# Swapping residues in a minibinder against UDP-glucose 4-epimerase

The target is UDP-glucose 4-epimerase from Actinomycetes.

Target sequence: MIPKIVAALQGQAPELRVNGDGSAVRDYLHVEDMADAVCLALSACRPGQWIPYNVGSGRGASILELLDTVPEVTGHTVPVSYGPAAPEPPELVADSSRVRAELGWASPRSDIATIVADAWNAV

Starting binder: MKLLKIFTIISSDPETIAAEARRKIREVAKKHGVDGDLPGIVAVQKDKDDPSLKIVTVWIFNN

Folding the sequences together gives this model.
């Protein structure tokens, strides 16, 4: 979603299309917080073991909350059109409790304001 | 939830693995328009034939 917002703000698309009313809740994770999880998992590596970790911020944000954040961070408002709801769960949030408890992982950059700011400034 | 990408990094140098992982995560995010939508799975192991080599597999999903 966030790269599509940035593309719309740059004029690469005339608007952002949202399926449904924007109330769907999703887990947004900063790319550097994901990369930190990889680095921490490397230190836990043991011979002959394969250890999987779910990684996500564990915090939900609606698409509407995301769209409200964009002008606060960028000074621009995204043109939005709404279409029919997709047959998707109303909420998808990762259970990252294992990576946090076992590896001491934190997601300090994964508030939606920081994610939007960093995506916008990287353009 | 849809699986967008699986990638594997094999190296003896943790800093090389970290740099490659950041690059690949950013590449997937840009290609699929999912930056900030990146819940995933990270799995690690040491290579059984050369335990100085570490194998990292990353699964990236679209919410």
């Amino acid at each position: 979603m966030i790269p599509k917002i940035v593309a719309a703000l740059q004029g690469q698309a005339p608007e952002l299309r949202v399926n449904g009313d924007g109330s769907a809740v999703r887990d947004y994770l900063h790319v550097e917080d994901m990369a930190d999880a990889v680095c921490l998992a490397l230190s836990a590596c043991r011979p002959g073991q394969w250890i999987p970790y779910n990684v996500g911020s564990g915090r939900g944000a609606s698409i509407l909350e995301l769209l409200d954040t964009v002008p606060e961070v960028t000074g621009h408002t995204v043109p939005v059109s709404y279409g029919p709801a997709a047959p998707e769960p109303p909420e998808l949030v990762a259970d990252s409790s294992r990576v946090r408890a076992e590896l001491g992982w934190a997601s300090p950059r994964s508030d939606i304001a920081t994610i939007v700011a960093d995506a916008w400034n990287a353009v | 939830m849809k699986l967008l990408k699986i990638f594997t990094i094999i190296s003896s140098d943790p800093e090389t693995i970290a740099a490659e992982a950041r690059r690949k995560i950013r590449e997937v995010a840009k290609k699929h328009g999912v930056d900030g939508d990146l819940p995933g799975i990270v799995a690690v192991q040491k290579d059984k034939d050369d335990p100085s080599l570490k194998i990292v597999t990353v699964w990236i999903f679209n919410n």

All structures and effects described here come from computation, and none has been measured in an experiment.

## The binder's loops and sheet

The first mutant changes binder Gly33 to Tyr and Asp37 to Trp. Following these swaps, the binder is predicted to hold the target about as tightly as the starting design, which remains the template. Both sit in a loop. Tyr33 rests on target Pro3 and Trp37 grazes target Asp27, but the loop loses hydrogen bonds to target Met1 and Leu29, so gains and losses may cancel.

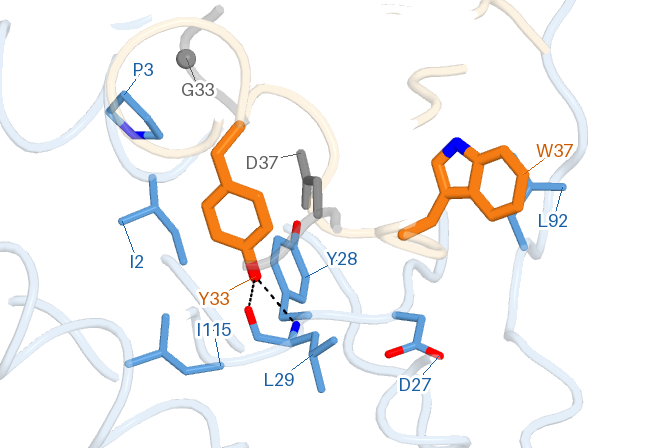
Gly33 to Tyr and Asp37 to Trp, with old side chains gray, new ones orange, and target residues, including Pro3 and Asp27, blue. The close-ups each come from a single predicted structure, whose polar contacts are dashed; the text counts only contacts that most of the models share.

Once Gln45 to Glu is adopted in the binder's second strand, predicted binding is tighter, and this mutant becomes the template. Both side chains lie against target Trp50. The swap adds a negative charge with little change in shape, but no new contact explains the gain.

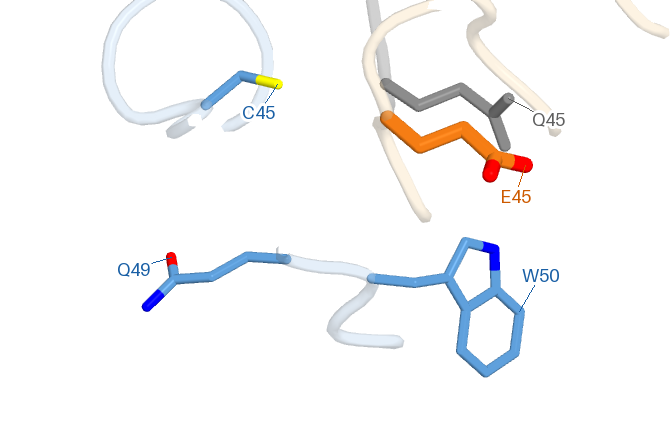
Gln45 to Glu beside target Gln49 and Trp50.

At the same position, Glu45 to Leu lowers predicted binding. Leucine sits against target Gly48 and Gln49 instead of Trp50, and binder Lys54 loses a hydrogen bond to the backbone of target Leu42. Glutamine and glutamate both reach the tryptophan, which suggests that their longer shape fits better. Glu45 stays.

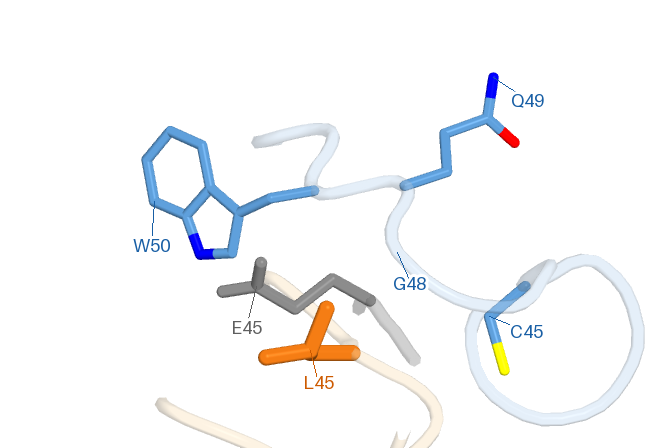
Glu45 to Leu near target Gly48, Gln49 and Trp50.

Following Gly33 to Asp and Asp35 to Asn in the loop, the binder is expected to bind less tightly than the template. Asp33 meets target Pro3 and Lys4, where glycine only brushes Pro3. Asn35, like the aspartate it replaces, has just glancing contact with target Ile2 and Val31. These contacts do not explain the loss, and neither swap can be blamed alone.

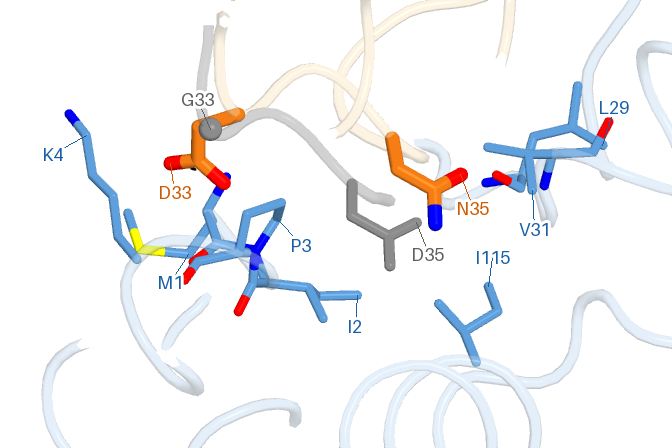
Gly33 to Asp and Asp35 to Asn around target Ile2, Pro3, Lys4 and Val31.

With Val56 to Ala in its third strand, the binder is modelled to bind about as before, so the template keeps valine. Alanine still reaches target Leu42, and valine's extra methyl groups appear to add little.

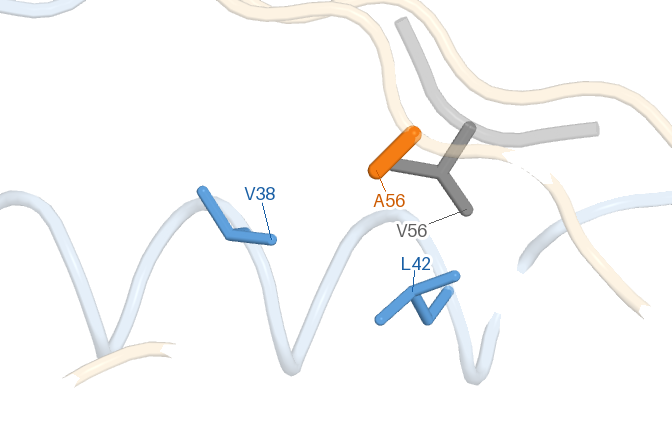
Val56 to Ala facing target Val38 and Leu42.

At the binder's C-terminus, Asn63 to Arg lowers computed binding. Both residues lean on target Arg26. Arginine adds a salt bridge to target Glu88 and contact with Leu92, but gives up the hydrogen bond to the backbone of target Asp27. Binder Val42 also parts from target Val55. A salt bridge at a mobile chain end may be too weak to repay those losses.

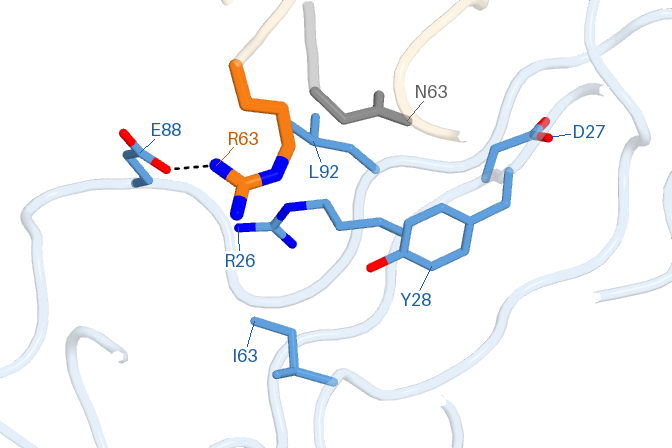
Asn63 to Arg among target Arg26, Asp27, Glu88 and Leu92.

## The helix and the pairing strand

Following Pro14 to Ser in the helix and Pro39 to Ile in the second strand, the binder is predicted to bind far more tightly, and both swaps enter the template. Each proline only skims the target, whereas Ser14 settles on target Leu42 and Ile39 on target Asp27 and Ala94. Binder Arg22 and Asp37 also gain hydrogen bonds to the target backbone, although some nonpolar contacts disappear elsewhere. Replacing proline restores a backbone NH and removes a conformational restraint, which may help the helix or strand seat itself. The credit belongs to the pair.

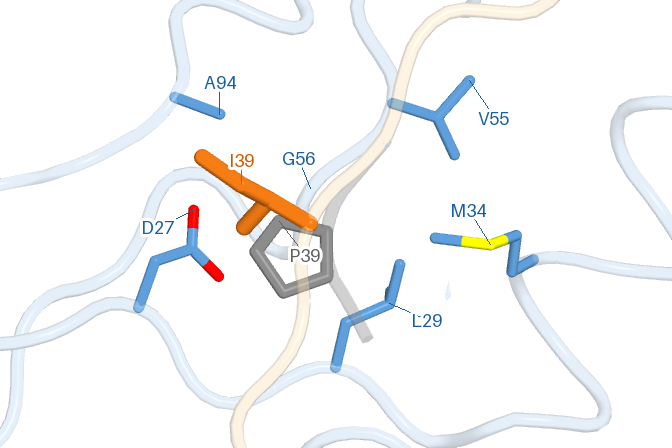
Pro39 to Ile beside target Asp27, Val55 and Ala94.

Once Ala21 to Leu is introduced in the helix, the binder is expected to bind far more loosely. Either residue touches target Val38, and binder Ile25 and Val58 now join in. However, binder Val42 leaves target Val55, and binder Arg22 loses its hydrogen bond to the backbone of target Glu32. The larger side chain probably wedges apart a closely fitted surface.

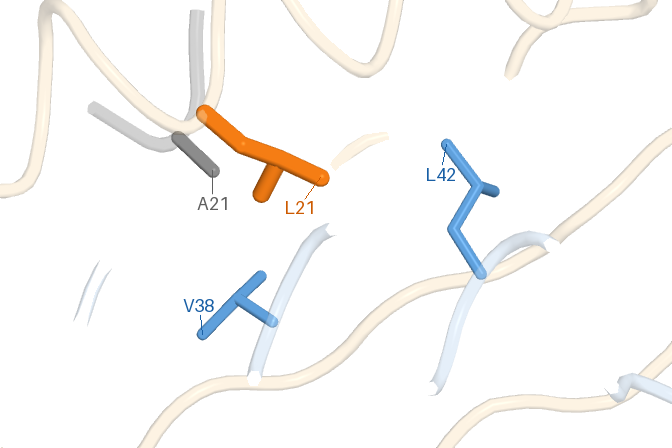
Ala21 to Leu opposite target Val38 and Leu42.

One residue along, Arg22 to Tyr lowers predicted binding. Tyrosine lies against target Glu32 and Ala35 but cannot replace arginine's salt bridges to target Glu32 and Asp36. The hydrogen bond to the Glu32 backbone goes too, as does the salt bridge from binder Arg26. This acidic patch seems to need a positive partner.

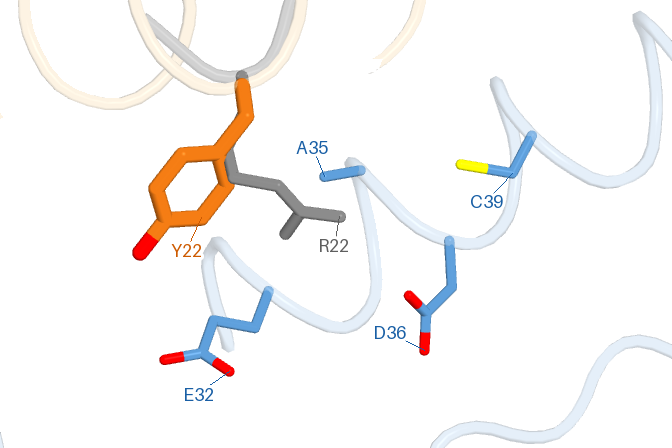
Arg22 to Tyr over target Glu32, Ala35 and Asp36.

Following Ala29 to Ser in the helix and Ala43 to Lys in the second strand, the binder is computed to bind much less tightly. Position 29 only grazes target Val31 either way. Lys43 keeps alanine's contacts with target Trp50 and Pro52, but binder Trp59 comes off Trp50 and binder Lys54 off target Leu42. Crowding by the long lysine is plausible, though the serine may contribute.

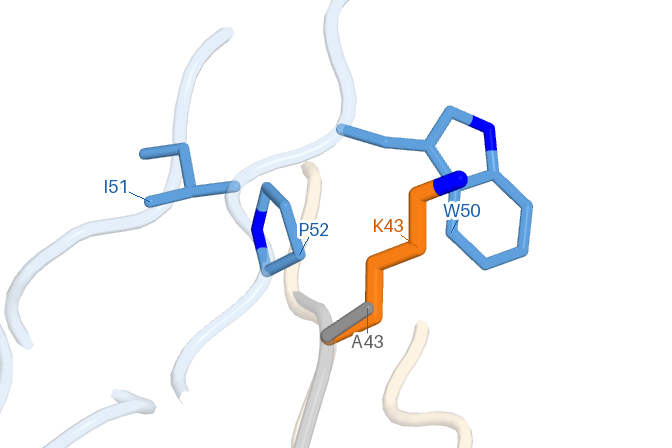
Ala43 to Lys against target Trp50, Ile51 and Pro52.

Once the binder takes Arg26 to Tyr and Val42 to Tyr, its predicted hold is looser and its pose shifts. In the helix, Tyr26 replaces the salt bridge to target Glu32 with a hydrogen bond. In the strand, valine nestles against target Val38 and Val55 and pairs its backbone with target Tyr53, while Tyr42 merely brushes target Trp50 and Ile51. The ring may be too large for valine's place, but neither swap is tested alone.

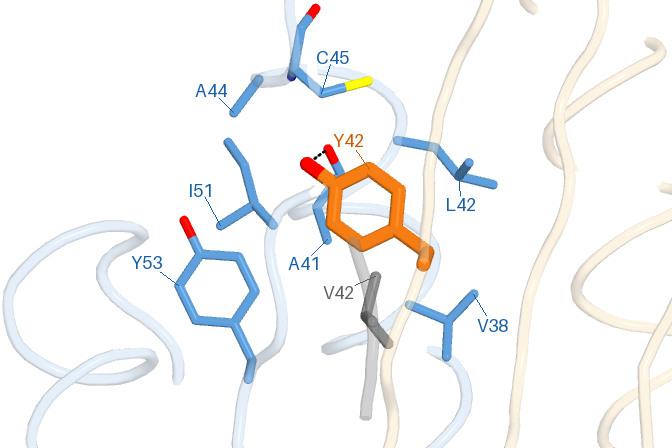
Val42 to Tyr with target Val38, Ile51 and Tyr53.

## The rim of the interface

In the binder's loop, Asp37 to Ser lowers modelled binding. Serine stays against target Tyr28 but loses aspartate's hydrogen bonds to the backbone of target Met1 and Ile2. It is shorter and uncharged, though those lost bonds need not be the cause of the drop.

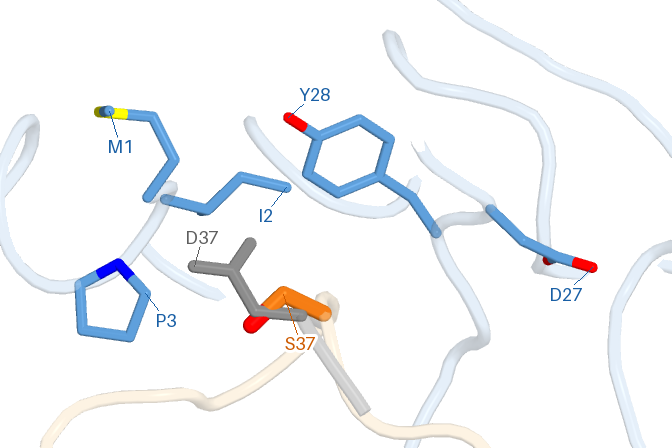
Asp37 to Ser near target Met1, Ile2 and Tyr28.

Following Lys46 to Leu in the second strand, the binder is expected to bind more tightly, making this mutant the template. Leucine touches the same target residues as lysine, namely Cys45, Arg46 and Pro47, and binder Ala29 gains contact with target Val31. A likely benefit is keeping nonpolar contact while removing a positive charge next to the target's arginine.

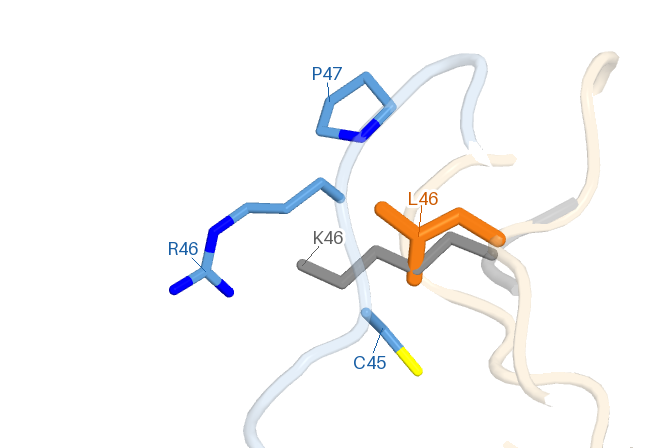
Lys46 to Leu alongside target Cys45, Arg46 and Pro47.

With its own Met1 swapped to Leu, the binder is predicted to bind much as before, and the template is unchanged. Both residues are only just within reach of target Leu92, so this conservative swap probably has little to act on.

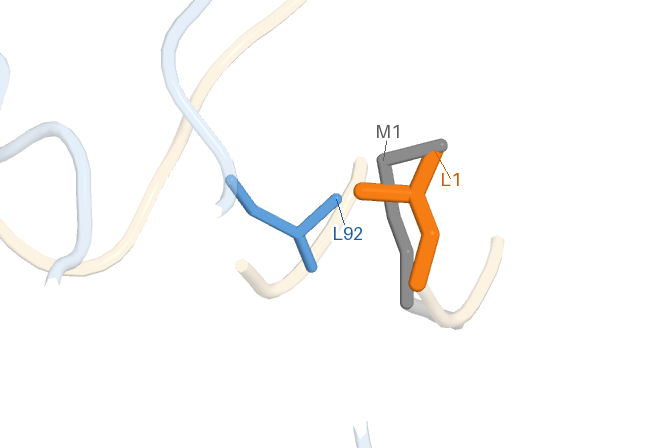
Binder Met1 to Leu near target Leu92.

Back in the loop, Asp37 to Ala keeps computed binding roughly steady, and the template retains aspartate. Alanine gives up the hydrogen bonds to target Met1 and Ile2, while binder Asp35 gains contact with target Pro3. Those bonds therefore look dispensable, at least in this template. The contacts do not settle why serine fares worse in the earlier one.

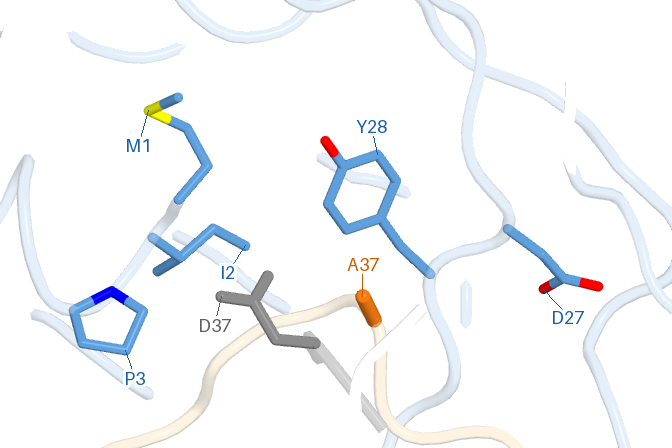
Asp37 to Ala with target Met1, Ile2, Asp27 and Tyr28.

## Backbone pairing and the nonpolar core

Following Asp37 to Gln and Val44 to Ser, the binder is predicted to bind less tightly. Gln37 keeps a hydrogen bond to target Met1. In the strand, Ser44 hydrogen bonds to the backbone of target Ala41, but loses valine's contact with target Cys45 and its backbone pairing with target Ile51. Serine is more polar than valine and less suited to strands, making it a plausible cause, although Gln37 may share the blame.

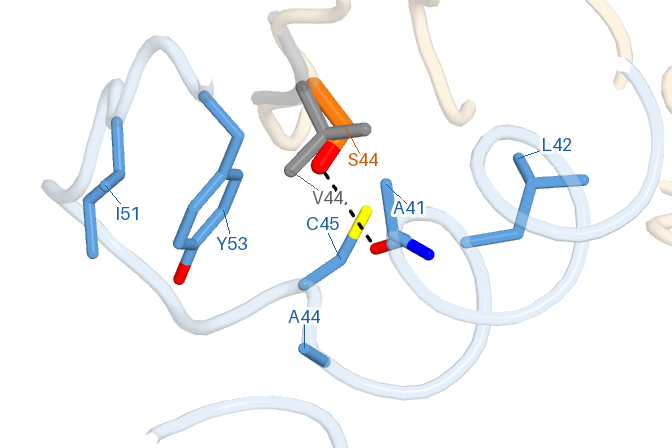
Val44 to Ser among target Ala41, Cys45 and Ile51.

Once Gly33 to Asp and Leu38 to Ile are adopted, the binder is modelled to bind more tightly, and both carry forward. Asp33 rests on target Pro3. Leucine has only marginal contacts, whereas Ile38 pairs its backbone with target Leu29 and presses on target Val31, perhaps because beta-branching favors a strand conformation. Asp33 also appears in the earlier, less favorable pairing with Asn35, which points toward Ile38 without isolating it.

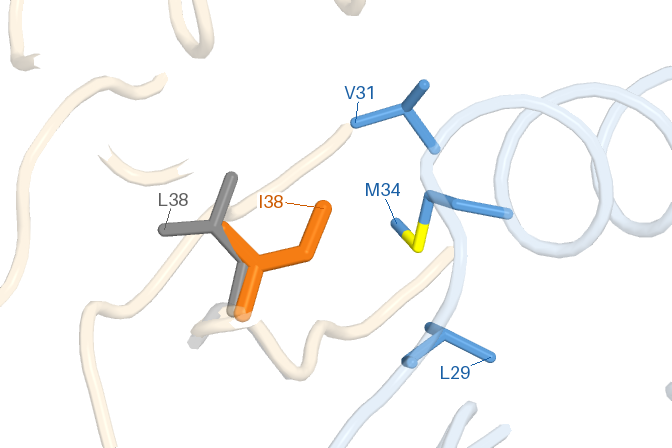
Leu38 to Ile beside target Leu29, Val31 and Met34.

In the same strand, Gly40 to His with Val42 to Glu sharply lowers predicted binding and shifts the pose. His40 hydrogen bonds to target Asn54, and Glu42 moves onto target Trp50 and Pro52, but backbone pairing with target Val55 and Tyr53 is lost. Added bulk at 40, a charge facing the target's valines at 42, or both could displace the strand.

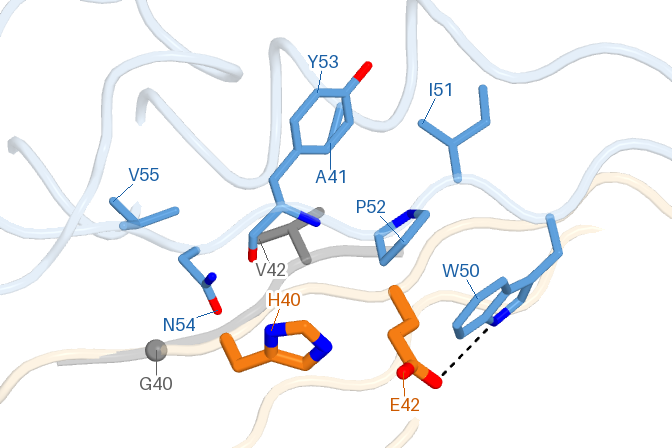
Gly40 to His and Val42 to Glu along target Trp50, Tyr53, Asn54 and Val55.

Following Ile25 to Lys in the helix, the binder is expected to bind far less tightly. Isoleucine covers target Val31, Met34 and Ala35. Lysine reaches the backbone of target Leu29 with a hydrogen bond, but binder Ser14, Ala18 and Ala21 lose their respective contacts with target Leu42, Cys39 and Val38. Accommodating a charge in this nonpolar patch probably unseats the helix.

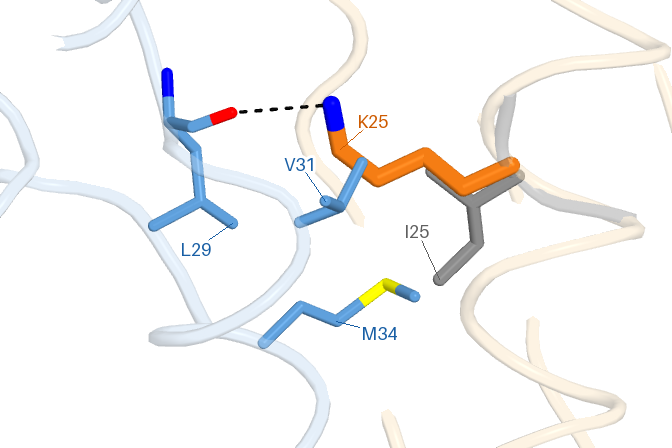
Ile25 to Lys against target Leu29, Val31 and Met34.

## What the target wants from a binder

The best design carries Pro14 to Ser, Gly33 to Asp, Leu38 to Ile, Pro39 to Ile, Gln45 to Glu and Lys46 to Leu. It is predicted to bind far more tightly than the starting binder, with a confidently modelled interface.

Final binder: MKLLKIFTIISSDSETIAAEARRKIREVAKKHDVDGDIIGIVAVELDKDDPSLKIVTVWIFNN

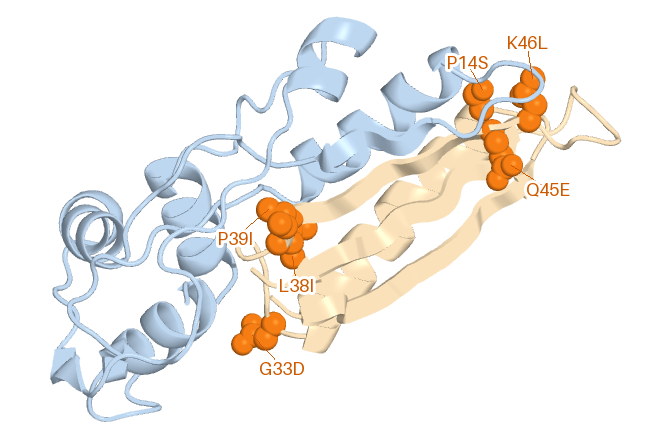
The final complex, with the target pale blue, the binder pale orange and side chains that differ from the start as orange spheres.

The predictions favor a binder strand whose backbone pairs with target Leu29, Val55, Tyr53 and Ile51 through binder Ile38, Gly40, Val42 and Val44. They suggest small residues at binder positions 40 and 43 and beta-branched nonpolar ones at 38, 39, 42 and 44, though this evidence comes from paired swaps. Further along, they prefer Glu45 against target Trp50 and an uncharged Leu46 beside target Arg46.

On the binder helix, they favor a small Ala21 against target Val38, a nonpolar Ile25 over target Val31 and Met34, and arginines at 22 and 26 facing the acidic patch of target Glu32 and Asp36. Binder positions 1 and 56 tolerate the modest swaps tried, the loop gives mixed results, and asparagine is preferred to arginine at 63.

The predictions argue against keeping the proline pair at binder positions 14 and 39, adding bulk at 21, burying charge at 25 or removing it at 22, and placing large or polar side chains at 40, 42, 43 or 44.